# Fitting a minibinder to a Bacillota minor capsid protein

How can a small helical protein grip a surface where greasy side chains lie beside both positive and negative charges? This site on a minor capsid protein from Bacillota poses that problem, since covering a nonpolar patch can also cut a neighbouring charge off from water. Every structure and outcome here is computed, and none is measured.

Target sequence: MIREYLNQTATLKTTINYNEYGEPVASEKVIPCRFEMKRKLVRDRTGNQVVSEATMYCIEPISPDDRVVYSDKEYAVISVLEVVDLDGNIIYYEVDL

Starting binder, 71 residues: MTLYELMQEQLEKQKNDPKAQEYTRRLYEQLAREEVGSEEEARRIELSEDDHERLRMRMRHLVEDWVEKNQ

Predicted complex (target, then binder):
Amino acid sequence: MIREYLNQTATLKTTINYNEYGEPVASEKVIPCRFEMKRKLVRDRTGNQVVSEATMYCIEPISPDDRVVYSDKEYAVISVLEVVDLDGNIIYYEVDL
Amino acid sequence: MTLYELMQEQLEKQKNDPKAQEYTRRLYEQLAREEVGSEEEARRIELSEDDHERLRMRMRHLVEDWVEKNQ
């Protein structure tokens, strides 16, 4: 079961609103994950090649606009891959940071 | 290691579970086309270290989820 594999934690920061001055208001949630430091070249959502510093695995849905805090470092989400089974059910997420 | 070799490792762990083996073979066929290009290439092309780890995770956890739901 993947849940046993997700034995680390990260903080998921999601922008939920903007205040009257146009500043983002973020919600923070601790999620179970597996966090792996690996440098690799990936493509972001605009098609540009960028260097990803890490891959995170989790069962919580991640938006490309979210940020992830792990070991006191904050990462922008570069890409989110939904891992689906043969019936199209999402089983977990692979997140390049 | 190749994606084909990854599948063979999984099938060996499943030697007493023919339904899990069948699901693993179907999953392999889909992954070979999507991640490598073809089943022939999946027998020959060595996966990068990152791709090997990601695909091992996918085969393991997708099959485990399927087995749990079909007991």

Each step makes one or more swaps in the parent, the best design so far. Swapped residues always belong to the binder, which meets the target through helices 2 and 4.

## Along the contact helices

Step 1. What does R26F/R58D do? R26 in helix 2 rests on target L86. R58 in helix 4 touches target V83, makes a backbone hydrogen bond with Y92 and forms a salt bridge with E94.

Result: The variant comes out far behind in the prediction, with no reliable placement on the target. Aspartate probably repels target E94, though R26F may share the blame.

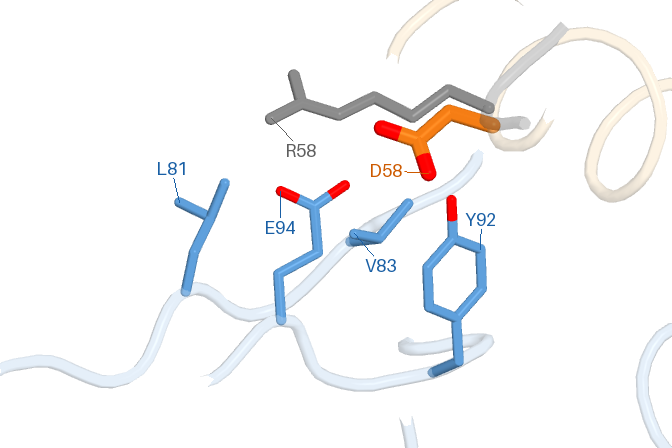
R58D overlaid on the parent's pose near target V83, Y92 and E94, with the old side chain gray, the new one orange and target residues blue. These views use one predicted model apiece and draw its polar contacts as dashes; some don't hold up in repeat predictions, and the text doesn't count them.

Step 2. How does L62K/D65H fare in helix 4? L62 sits against target V83, V84, D85 and I91, while D65 touches I91 near the like-charged D85.

Result: It is far inferior by the score, and its position is uncertain. Lysine's charge may be costly among those nonpolar side chains.

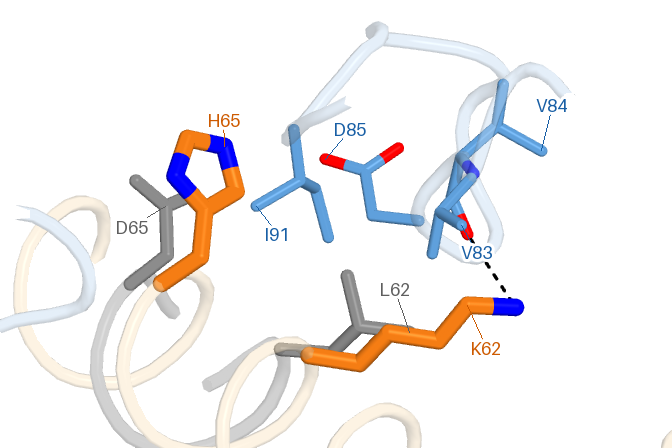
L62K/D65H beside target V83, V84, D85 and I91.

Step 3. What about D65F alone, which removes the charge near target D85 and offers I91 a ring?

Result: The prediction puts it far behind, without a dependable binding mode. The site may favor something small and polar despite the nearby charge.

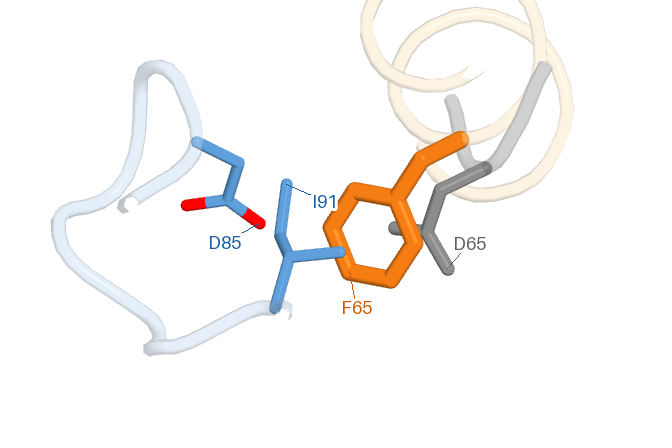
D65F with target D85 and I91.

Step 4. How does E64V compare? E64 in helix 4 hydrogen-bonds to the backbone of target M1.

Result: This swap is much inferior by the score, leaving the complex unsettled. Valine's side chain cannot make that bond and suits helices less well, and either could matter.

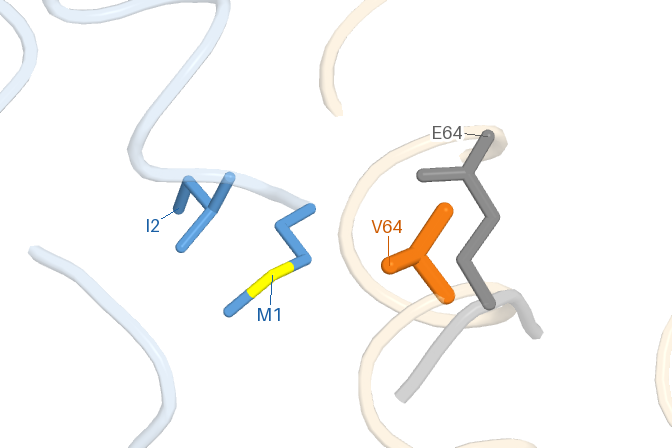
E64V near target M1 and I2.

Step 5. What follows from Y23Q/M57A? Y23 in helix 2 lies against target L86 and hydrogen-bonds to its backbone. M57 in helix 4 meets target Y5, Y57 and Y92.

Result: The pair falls far behind in the prediction, and no trustworthy arrangement emerges. Both swaps shed nonpolar surface, a plausible cause.

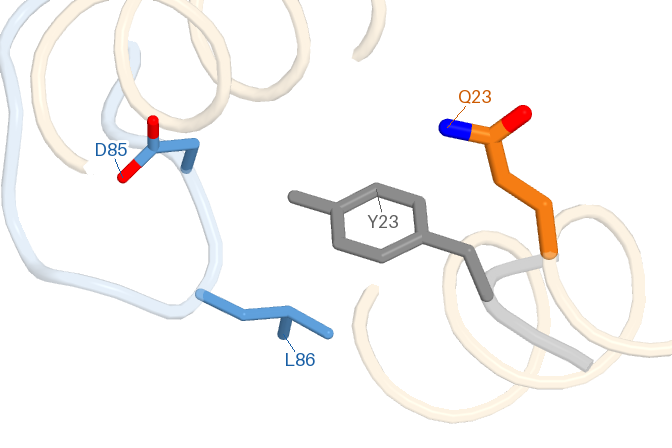
Y23Q overlaid on the parent's pose beside target D85 and L86.

Step 6. What happens with E49R/D65E in helix 4? E49 has no lasting target contact, and D65 touches target I91 near D85.

Result: By the score, the variant is inferior. R49 stays unengaged, and E65 keeps target I91 without crowding D85. However, binder R54 loses its salt bridge to target D96, and binder L62 loses target V84, suggesting a small shift of the helix.

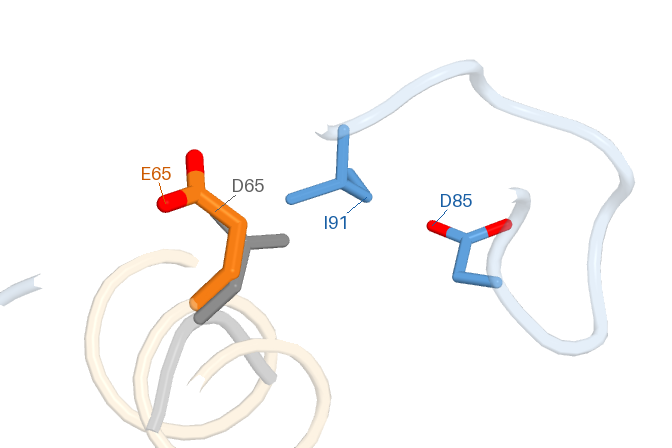
D65E beside target D85 and I91.

Step 7. Where does R58Q/H61Y land? R58 engages target V83, Y92 and E94, and H61, also in helix 4, rests on target I2 and Y5.

Result: It comes out behind in the prediction. Y61 adds target Y92 and binder E64 gains contact with M1, but Q58 keeps only V83. Binder D50 also loses its salt bridge to target K40. The lost charge pairs may outweigh the added packing.

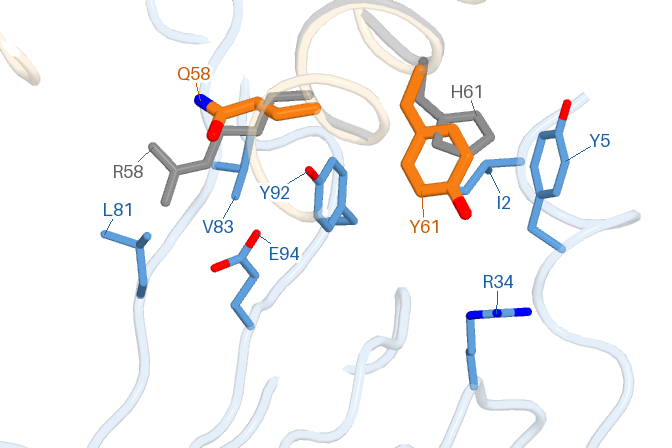
R58Q/H61Y among target I2, Y5, V83, Y92 and E94.

## Around the target's loop and neighbouring strands

Step 8. What does Q30L bring to helix 2, where Q30 touches L86 in the target's loop?

Result: The score makes it far inferior, and its docking is unclear. Pairing two leucines looks reasonable, but the loop's polar backbone may need a polar neighbour.

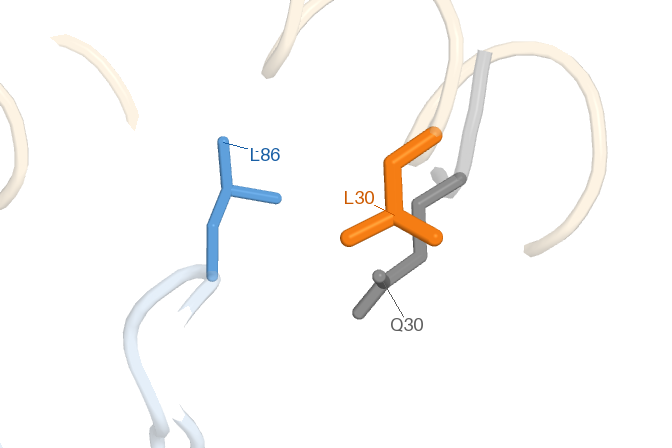
Q30L next to target L86.

Step 9. How does R54E/R58H do? R54 in helix 4 forms salt bridges with target E94 and D96 and hydrogen-bonds to T55, close to the like-charged K40. R58 also pairs with target E94.

Result: This variant trails far behind in the prediction and finds no convincing fit. The target's acids lose both arginines and face a new acid, which probably repels them.

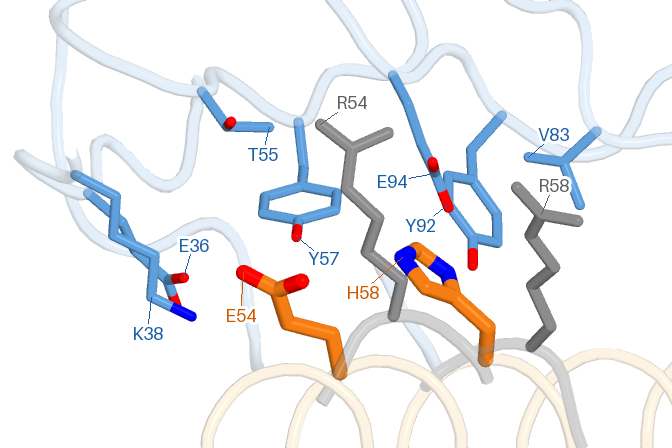
R54E/R58H overlaid on the parent's pose near target T55, Y92 and E94.

Step 10. What comes of M57Y/L62Y? M57 lies among the target's tyrosines, and L62 against target V83, V84, D85 and I91.

Result: The pair is greatly inferior by the score, with its placement in doubt. One or both rings may be too bulky.

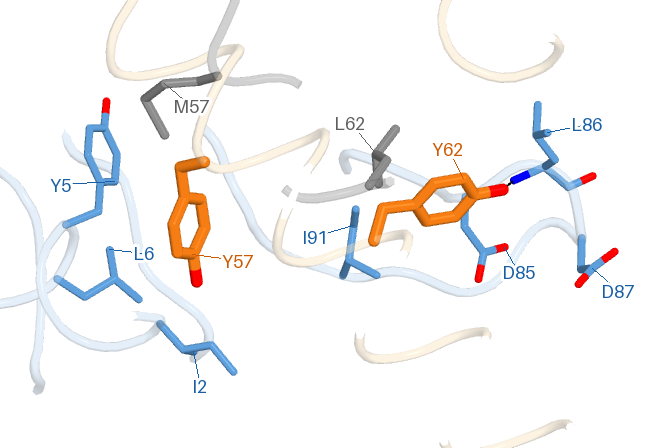
M57Y/L62Y with target I2, Y5, D85, L86 and I91.

Step 11. What is the effect of L11K/R33K? Neither L11 in helix 1 nor R33 in helix 2 steadily touches the target.

Result: The prediction leaves it far behind, with no credible complex. Contacts do not explain this, although losing the leucine could disturb the binder's own fold.

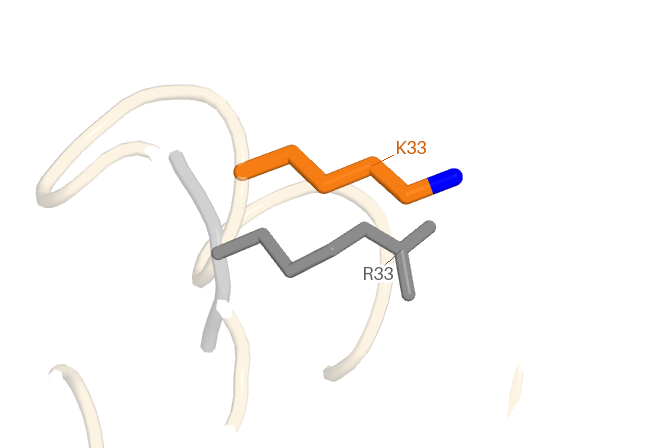
R33K, with no target residue close enough to be drawn.

Step 12. How does Q30R change things, given that Q30 touches only target L86?

Result: It comes out ahead in the prediction and becomes the parent. R30 keeps target L86, leans on V84 and hydrogen-bonds to the backbone of V84 and D85, although binder D50 loses its salt bridge to target K40. Arginine probably suits the loop because it combines long reach with hydrogen-bond donors, which leucine lacks.

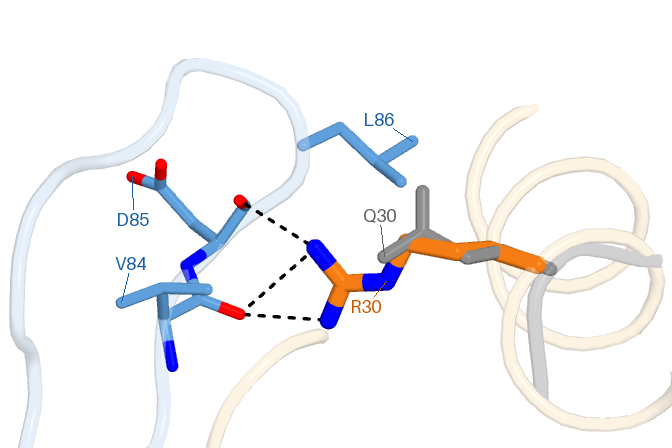
Q30R beside target V84, D85 and L86.

Step 13. What does R60M/L62M do in helix 4? R60 has no regular target partner, while L62 contacts target V83, V84, D85 and I91.

Result: The design is inferior by the score. M60 stays unengaged and M62 touches only target D85, though binder E53 gains a salt bridge with target R34. Losing the nonpolar contacts at 62 may be the cost.

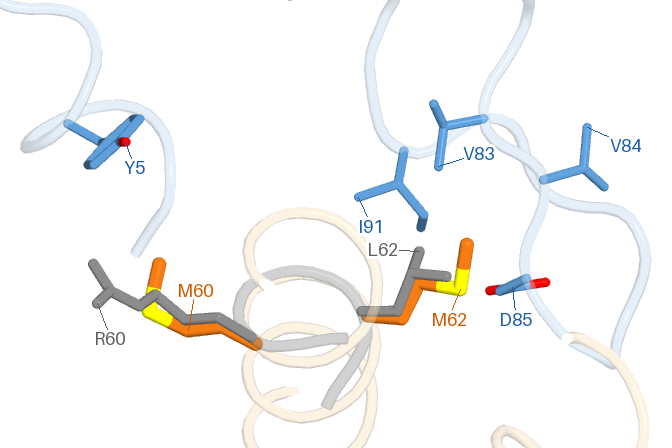
R60M/L62M with target Y5, V83, V84, D85 and I91.

Step 14. How does R30P/L62A fare? R30 bonds to the backbone of target V84 and D85, and L62 lies against the same stretch.

Result: It finishes far behind in the prediction, with no settled orientation. Proline cannot donate those bonds and may kink helix 2, while alanine probably leaves a gap.

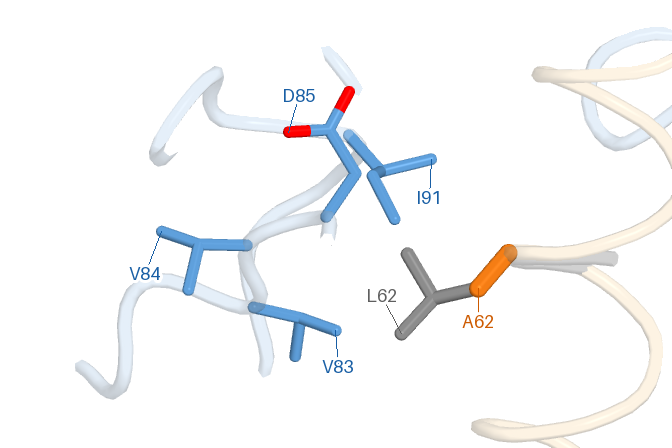
L62A facing target V83, V84, D85 and I91.

Step 15. What about D17N/L62I? D17, in a binder loop, makes no steady target contact, and L62 meets target V83, V84, D85 and I91.

Result: The pair is superior by the score, and both swaps pass into the parent. N17 remains unengaged, while I62 touches just target V83 and D85, so contacts do not explain the gain. Isoleucine preserves leucine's size and nonpolar character, but neither swap can be credited alone.

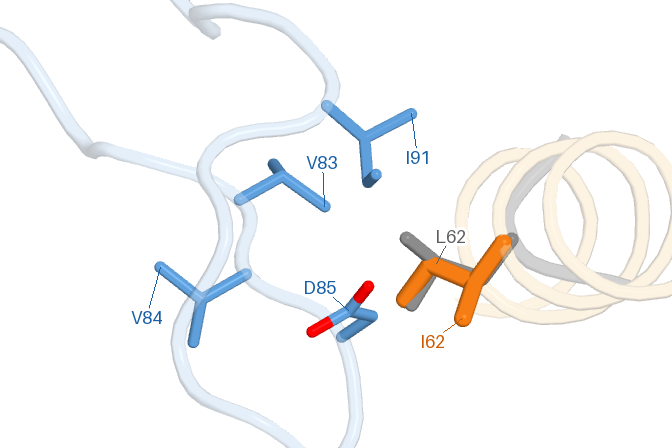
L62I facing target V83, V84, D85 and I91.

Step 16. Where does Y23E/R58Y stand? Y23 holds target L86, and R58 engages target V83, Y92 and E94.

Result: Far behind is where the prediction places it, with its geometry unresolved. Losing the ring at 23, the charge at 58, or both could be responsible.

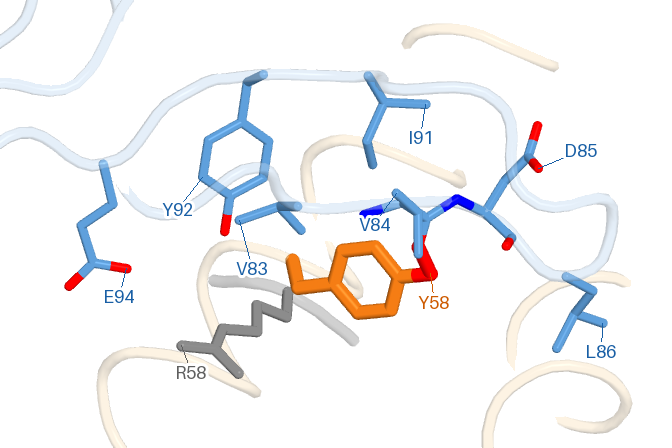
R58Y among target V83, I91, Y92 and E94.

Step 17. What happens with Y23L/L27M in helix 2? Y23 touches target L86 and bonds to its backbone, while L27 only grazes that residue.

Result: The score rates it far inferior, and where it sits is uncertain. Leucine lacks tyrosine's ring and hydroxyl, which may matter, though L27M could contribute.

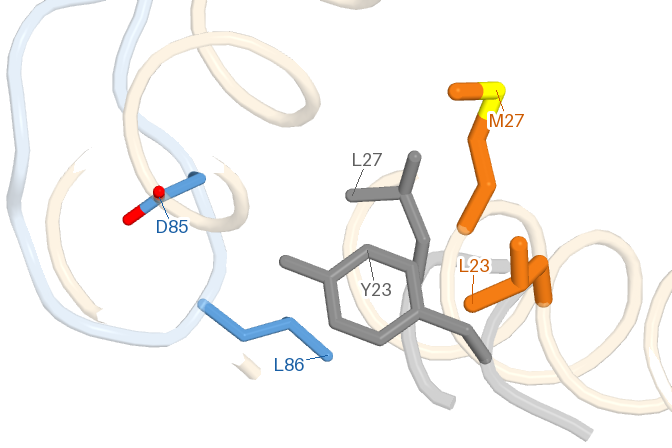
Y23L/L27M overlaid on the parent's pose beside target D85 and L86.

## What the target wants

The best design is the parent from step 15, carrying D17N/Q30R/L62I. It comes out far ahead of the start in the prediction, with a confidently modelled interface.

Final sequence: MTLYELMQEQLEKQKNNPKAQEYTRRLYERLAREEVGSEEEARRIELSEDDHERLRMRMRHIVEDWVEKNQ

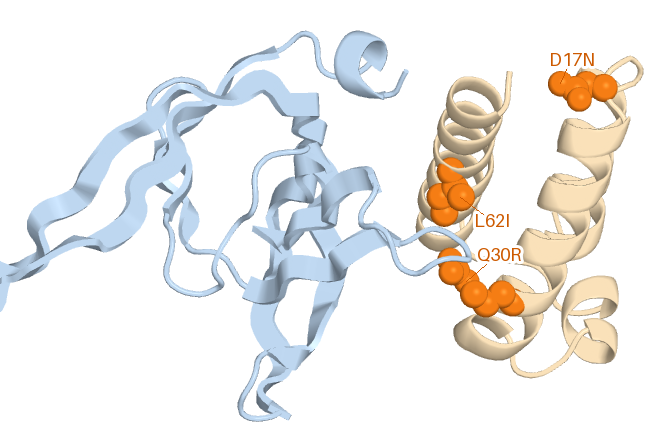
The final complex, with the target pale blue, the binder pale orange and side chains that differ from the start as orange spheres.

In helix 2, the predictions favor Y23, R26 and R30 around target L86, with the tyrosine and R30 also bonding to the target's backbone. In helix 4, they favor positive R54 and R58 facing target E94, with R54 also reaching D96, and negative D50 facing target K38 and K40.

The nonpolar contacts appear to suit a flexible M57 among the target's tyrosines, a ring such as H61 against target I2, Y5 and Y92, and a medium, branched side chain at 62 against target V83. Toward the helix's end, binder E64 and E68 meet target M1, and a small polar D65 meets target I91.

The clearest swaps to avoid, each tried alone, are Q30L, E64V and D65F, all of which replace a polar side chain with a greasy one. Paired swaps also argue, less directly, against removing Y23 or the arginines at 54 and 58, and against making 62 charged, tiny or aromatic.